An excisionase-family DNA-binding protein from an unclassified Frankia posed a mixed chemical problem. Its site set positively charged lysines and arginines beside a hydrophobic stretch of helix, so a binder had to accommodate both charge and grease.

Target sequence: MAIPRLADAGPPPVLHSPEGGARQLGISRAQMFKLLATGEVASVKIGRLRRIPHGSLVAYVERLQTEQGAA

Starting nanobody: EVQLVESGGGLVRAGGSLRLSCAASLRSPTLEIEFMGWFRQDPGKEREFVAAILWSDGITSYPDSVKGRFTISKDNARNAVYLQMNNLKPEDTAVYYCAVDALYSPGGQQWDYWGQGTQVTVSS

In silico complex, binder last:
């Protein structure tokens, strides 16, 4: 198992692969697939590639925080 | 362009089973299926996700409401998906739509292509 790379100070990528997006959220590839299929995480298509804008990941986390933290 | 043809809907008693089929015809050589799936909709309500399958490796996804009762499967040679619906409940009554999320699709929208729908009615 590869050791996770230490976070660096640089900005996050503009677009993530589905696998990269899953790693950012700490979820499995299958769980990311579910989020993409339902539209809970928005994505874009570049030719044969599906890519996840970084903002889509942030927005998803913010919705979870709002839904679970509203009280 | 993708044309979707659904079949297999009908009337069944609670506890029964139905199997839905959907065949896709790809009219553009550049279009490529990424996901196929099923959604359902009651009149006056929003469309509800039911099942999806990732075309490349067969990973499936279901909401809790149908998990364990519904199974999606695919036949790559026929560009077809199937939805086996077991232990049906009156709450499963809806129009069921087949959908495709394609790569190289115009506009780059998710779930770009939809079938006409097939009615499933589950009586008590």
């Amino acid at each position: 198992m590869a050791i996770p790379r230490l976070a660096d100070a640089g900005p996050p990528p503009v677009l993530h692969s589905p696998e990269g997006g899953a790693r950012q959220l700490g979820i499995s590839r299958a769980q990311m697939f579910k989020l993409l299929a339902t539209g809970e995480v928005a994505s874009v298509k570049i030719g044969r590639l599906r890519r996840i804008p970084h903002g889509s990941l942030v927005a998803y986390v913010e919705r979870l925080q709002t839904e679970q933290g509203a009280a | 362009e993708v044309q979707l043809v659904e079949s297999g809907g009908g009337l069944v008693r609670a506890g029964g089973s139905l199997r839905l089929s959907c065949a896709a015809s790809l009219r553009s050589p550049t279009l490529e299926i990424e996901f196929m799936g099923w959604f359902r909709q009651d009149p006056g309500k929003e469309r509800e996700f039911v099942a999806a399958i990732l075309w490349s490796d067969g990973i499936t996804s279901y909401p809790d409401s149908v998990k364990g009762r519904f199974t999606i499967s695919k036949d790559n040679a026929r560009n077809a998906v199937y939805l086996q619906m077991n232990n049906l409940k009156p709450e499963d009554t809806a129009v069921y739509y087949c959908a495709v999320d394609a790569l190289y699709s115009p506009g780059g929208q998710q779930w770009d292509y939809w079938g006409q729908g097939t009615q499933v009615t589950v009586s008590s």

Numbering is sequential along each chain and follows no antibody scheme. At the start, the binder's acidic side chains paired with target Arg29, Lys45, Arg48 and Arg50, while its Phe35 and Leu54 rested against target Phe33. All structures and binding outcomes here were computed, not measured.

## Candidate 1: Ile59Tyr and Leu103Glu

As a result of Ile59Tyr in CDR2 and Leu103Glu in CDR3, predicted affinity fell sharply. Ile59 had lain against target Ala30, and Leu103 against target Arg48. The variant could not be placed reliably, so its contacts offered no explanation, and the starting design remained the running best.

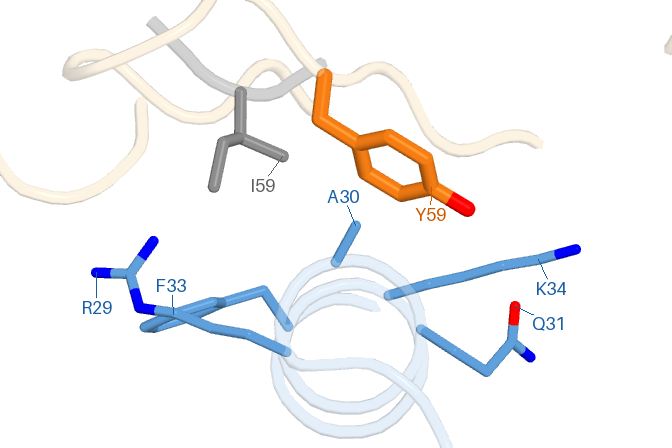
Ile59Tyr near target Ala30, Phe33 and Lys34, with the old side chain gray, the new one orange and target residues blue. Here and below, any dashes link polar atoms that lie close in one sampled model; the discussion ignores those that don't recur across predictions.

## Candidate 2: Tyr104Asn

Tyr104Asn in CDR3 came next, and the resulting binder was predicted to be far tighter. Like tyrosine, asparagine touched target Gly47 and Arg48 and shared a backbone-to-backbone hydrogen bond with Gly47. Binder Leu103 now also reached target Lys45, suggesting that the smaller neighbor let the loop settle closer. This became the running best.

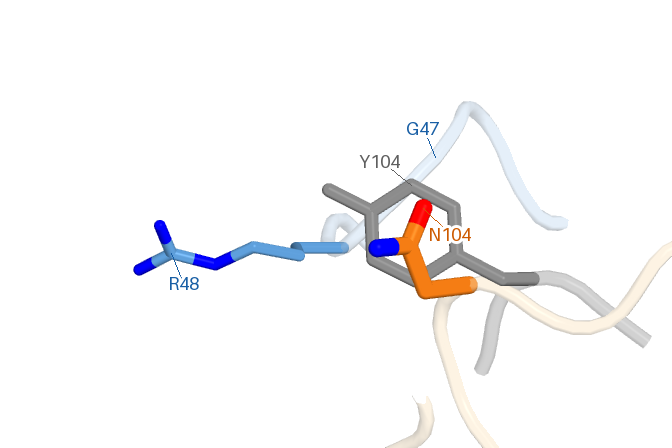
Tyr104Asn beside target Gly47 and Arg48.

## Candidate 3: Leu54Arg and Gly108Ser

With Leu54Arg in CDR2 and Gly108Ser in CDR3, modelled binding appeared greatly diminished. Arg54 kept leucine's contact with target Phe33, and Ser108 formed a backbone hydrogen bond with target Lys45, which glycine had only grazed. However, binder Asn104 stopped packing against target Gly47, and binder Asp57 lost its salt bridge to target Arg29, perhaps disturbed by the added positive charge. Neither replacement was kept.

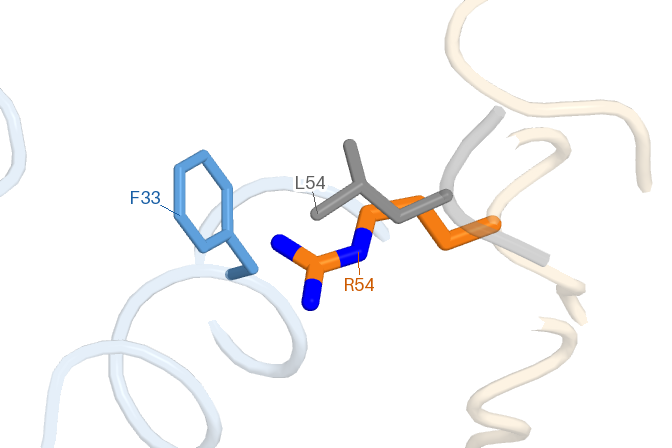
Leu54Arg beside target Phe33.

## Candidate 4: Glu32Val and Glu34Asp

For Glu32Val and Glu34Asp in CDR1, the computed call was that binding went up. Val32 gave up a salt bridge to target Arg48, while the shorter Asp34 preserved the one to target Arg50. Binder Phe35 gained contact with target Leu36 and Arg50, and binder Ile59 shifted from target Lys34 to Phe33. Better packing may have outweighed the lost charge pair. Both replacements entered the running best.

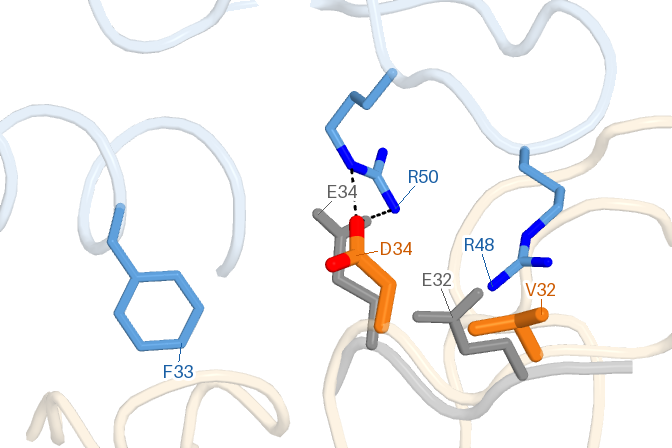
Glu32Val and Glu34Asp with target Phe33, Arg48 and Arg50.

## Candidate 5: Leu54Pro

Put simply, Leu54Pro made the modelled binder stick far less tightly. Proline still met target Phe33, but binder Ile59 lost that ring and binder Phe35 lost target Ala37. Proline's constrained backbone may have distorted CDR2 and the packing around it, and the replacement was dropped.

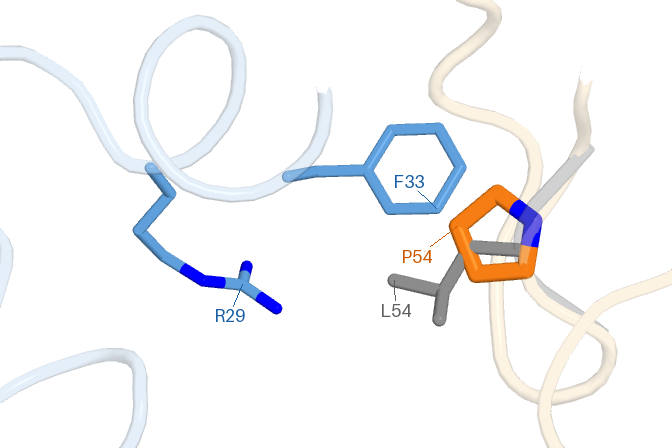
Leu54Pro near target Arg29 and Phe33.

## Candidate 6: Gln110Phe

When Gln110Phe was introduced in CDR3, the predicted verdict was severe impairment. Glutamine's hydrogen bonds to target Ser43 and Arg50 gave way to packing against Leu36, Ala37 and Arg50. Binder Phe35 meanwhile lost its own contacts with Leu36 and Arg50, suggesting that the new ring crowded it out. Gln110 stayed.

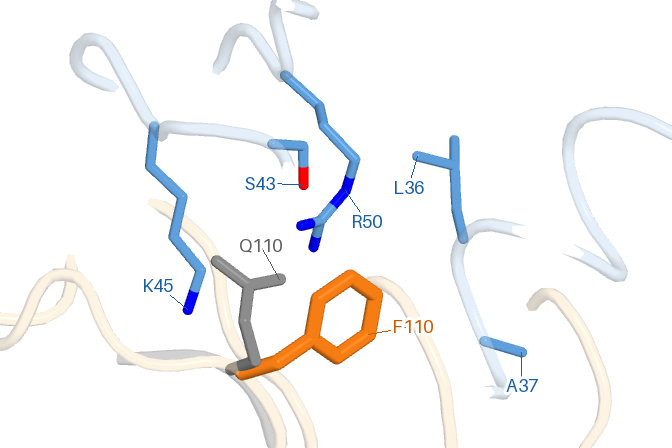
Gln110Phe among target Leu36, Ala37, Ser43 and Arg50.

## Candidate 7: Phe35Glu and Asn104Leu

Following Phe35Glu in CDR1 and Asn104Leu in CDR3, computed affinity dropped steeply. Phe35 had nestled among target Phe33, Leu36, Ala37 and Arg50, and Asn104 against Gly47 and Arg48. No dependable structure emerged, and the pair was discarded. Burying a carboxylate in that largely nonpolar patch could be costly, though neither replacement was isolated.

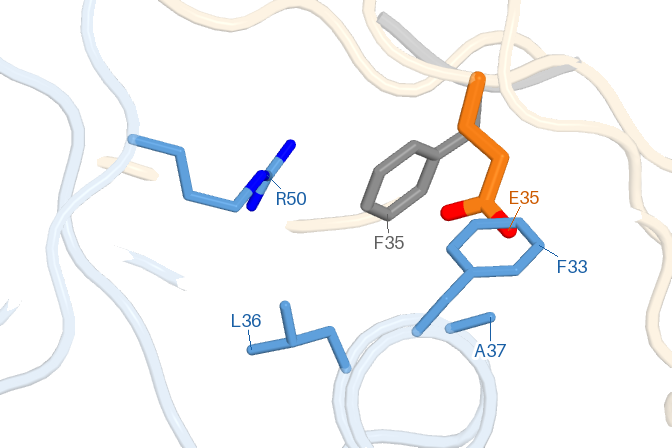
Phe35Glu laid onto the earlier design's pose, near target Phe33, Leu36, Ala37 and Arg50.

## Candidate 8: Leu103Pro and Gln110His

Leu103Pro and Gln110His were evaluated together, giving a binder predicted to be much looser than the running best. Leu103 had leaned on target Lys45, Arg48 and Arg50, and Gln110 had hydrogen-bonded to Ser43 and Arg50. Proline might have bent CDR3, but the new arrangement was too uncertain to tell. Neither was retained.

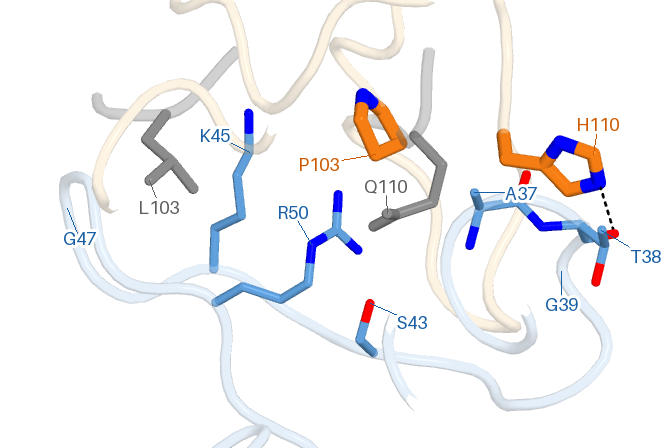
Leu103Pro and Gln110His near target Ser43, Lys45 and Arg50.

## Candidate 9: Leu103Trp and Gln110Ser

In the presence of Leu103Trp and Gln110Ser, predicted binding appeared much weaker. Tryptophan may have been too bulky where leucine had fitted against the target's long basic side chains, and serine too short for glutamine's hydrogen bonds. Without a trustworthy pose, both ideas remained guesses. The running best stood.

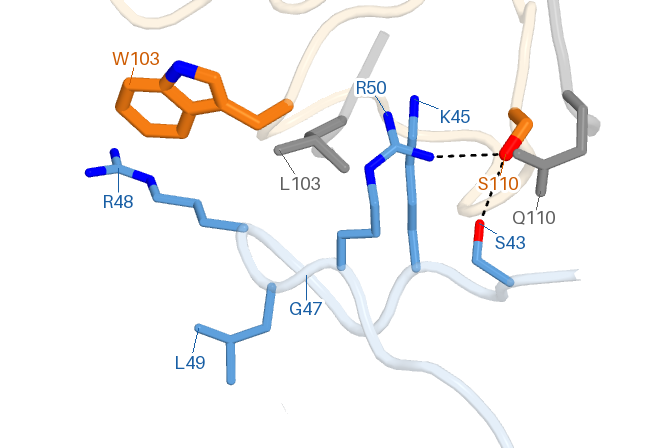
Leu103Trp and Gln110Ser near target Ser43, Lys45, Arg48 and Arg50.

## Candidate 10: Asp34Ser and Gly108Asp

The call for Asp34Ser and Gly108Asp was that predicted binding went down. Ser34 offered target Arg50 a hydrogen bond in place of a salt bridge, and binder Leu103 lost contact with that arginine. Asp108, like glycine, only skimmed target Lys45, so the added charge probably did not repay the one removed. Both were set aside.

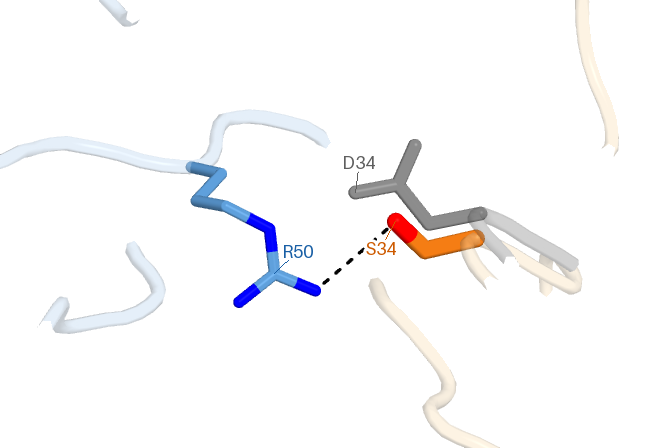
Asp34Ser beside target Arg50.

## Candidate 11: Gln110Leu

In short, Gln110Leu left the binder predicted to stick about as before. Leucine gave up the hydrogen bonds to target Ser43 and Arg50 and only brushed Leu36 through Gly39 and Arg50. Binder Leu103 also lost Arg50, while binder Lys67 moved away from the like-charged target Lys34. Glutamine's hydrogen bonds therefore seemed dispensable, but the running best kept Gln110.

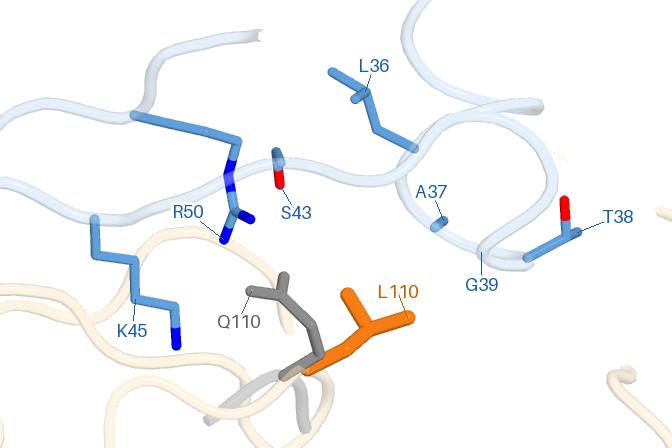
Gln110Leu near target Leu36, Ala37, Ser43 and Arg50.

## Candidate 12: Phe35Val

Once Phe35Val was introduced, the computed verdict was a large loss of binding. Valine retained target Phe33 but no longer reached Leu36, Ala37 or Arg50, and binder Leu103 also slipped off Arg50. Hydrophobicity apparently was not enough without the ring's reach, and Phe35 stayed.

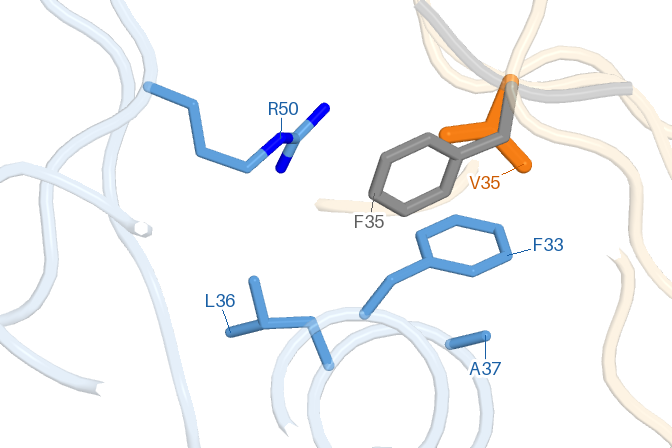
Phe35Val with target Phe33, Leu36, Ala37 and Arg50.

## Candidate 13: Asp34Gly and Phe35Leu

As a result of Asp34Gly and Phe35Leu, expected affinity decreased greatly. Gly34 lost the salt bridge to target Arg50 and made no lasting contact, while Leu35 only grazed target Phe33 and Arg50. Binder Leu103 lost Arg50 too. Charge pairing and packing both suffered, so either could have contributed, and the pair was dropped.

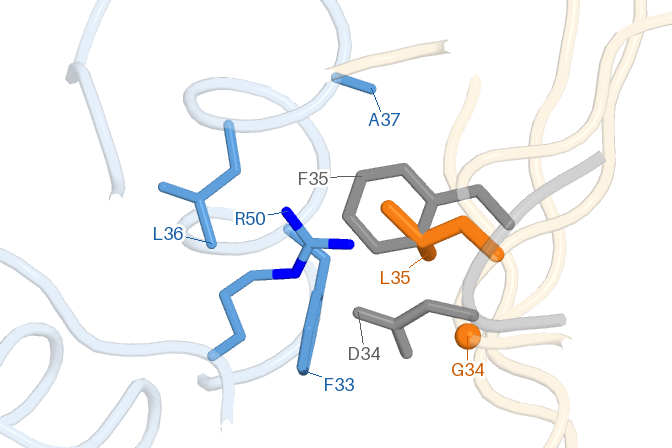
Asp34Gly and Phe35Leu near target Phe33, Leu36, Ala37 and Arg50.

## Candidate 14: Asn104Tyr and Trp111Ile

Asn104Tyr and Trp111Ile in CDR3 were evaluated next, yielding a far looser predicted binder whose position on the target was unclear. Trp111 had rested on target Ala37 and hydrogen-bonded to its backbone, a bond isoleucine's side chain cannot make. Yet restoring Tyr104 undid an earlier gain, so tryptophan's share remained unknown. Neither was kept.

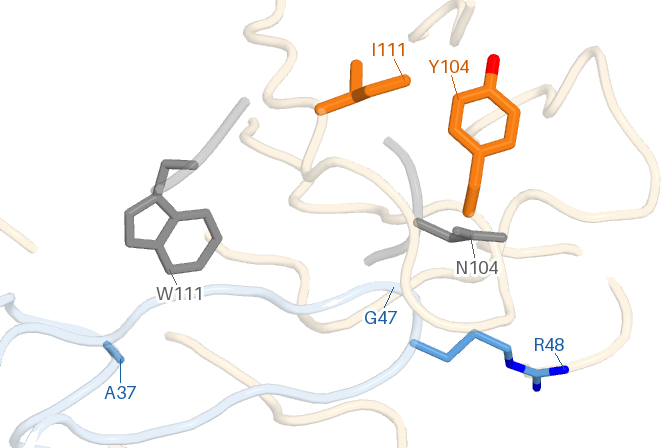
Asn104Tyr and Trp111Ile laid onto the earlier design's pose, near target Ala37, Gly47 and Arg48.

## Candidate 15: Leu54Trp and Asp112Glu

With Leu54Trp in CDR2 and Asp112Glu in CDR3, modelled binding appeared enhanced. Where leucine had met only target Phe33, tryptophan also covered Pro18 and Arg29. Glu112 lost aspartate's salt bridge to target Lys45, and binder Lys67 moved clear of target Lys34. The broad indole ring plausibly supplied the gain, though it was never tested alone. Both joined the running best.

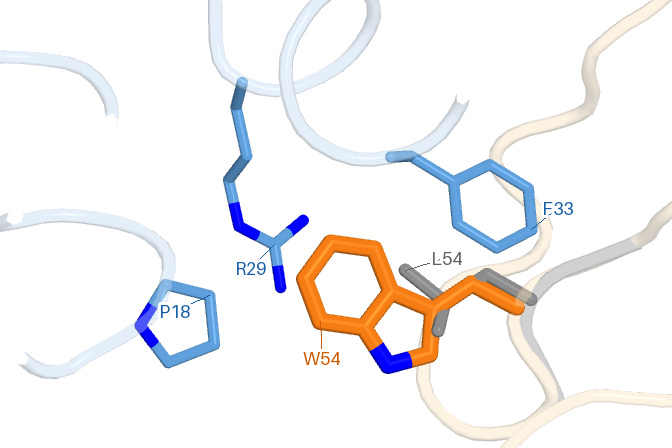
Leu54Trp with target Pro18, Arg29 and Phe33.

## Candidate 16: Leu103Ile and Asn104His

For Leu103Ile and Asn104His, the call was a steep fall in predicted binding. Ile103 kept leucine's contacts with target Lys45, Arg48 and Arg50, but His104 lost Arg48 and the backbone hydrogen bond with target Gly47. Binder Gln110 traded hydrogen bonds to target Ser43 and Arg50 for one to the Leu36 backbone, and framework Phe49 lost target Ala37. These changes suggested a shifted CDR3, and neither replacement was retained.

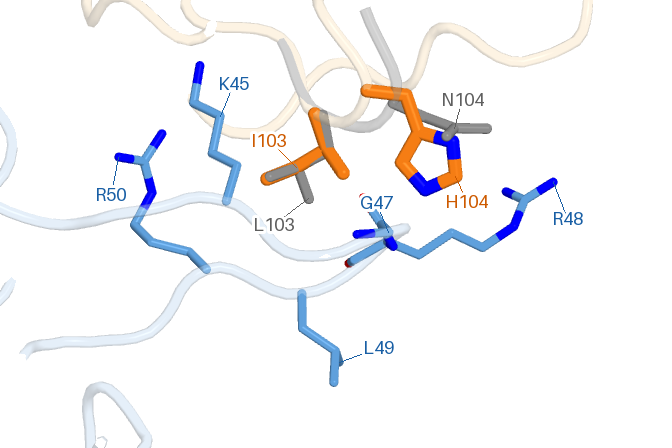
Leu103Ile and Asn104His near target Lys45, Gly47, Arg48 and Arg50.

## What the predictions favored

The overall best was candidate 15, carrying Glu32Val, Glu34Asp, Leu54Trp, Tyr104Asn and Asp112Glu. It was predicted to bind far better than the start, with a confidently modelled interface.

Final sequence: EVQLVESGGGLVRAGGSLRLSCAASLRSPTLVIDFMGWFRQDPGKEREFVAAIWWSDGITSYPDSVKGRFTISKDNARNAVYLQMNNLKPEDTAVYYCAVDALNSPGGQQWEYWGQGTQVTVSS

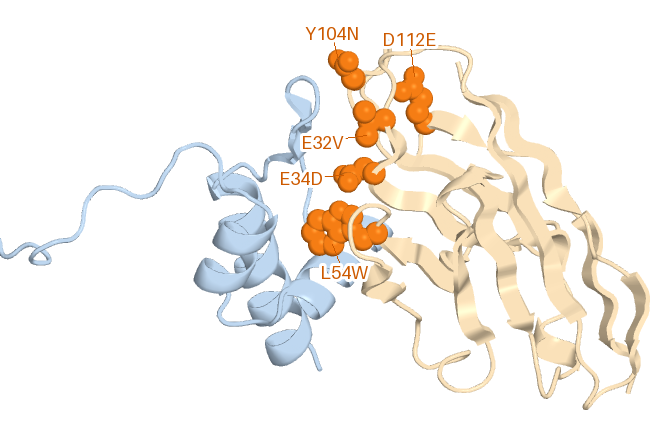
The final complex, with the target pale blue, the binder pale orange and side chains that differ from the start as orange spheres.

The predictions favored aromatic packing over the target's helix, flanked by selected acids. Binder Phe35 spanned target Phe33, Leu36 and Arg50, while Trp54 and Ile59 also met Phe33, and Phe49 and Trp111 covered Ala37. Binder Asp34 and Asp101 paired with target Arg50, Asp101 also with Lys45, and Asp57 with Arg29. Not every charge needed pairing, since improved candidates shed the salt bridges at binder positions 32 and 112.

In CDR3, the predictions favored leucine at 103, a compact asparagine at 104, and backbone hydrogen bonds around target Lys45 and Gly47. Position 110 accepted glutamine or leucine. The clearest things to avoid, each tested alone, were valine at 35, proline at 54, tyrosine at 104 and phenylalanine at 110.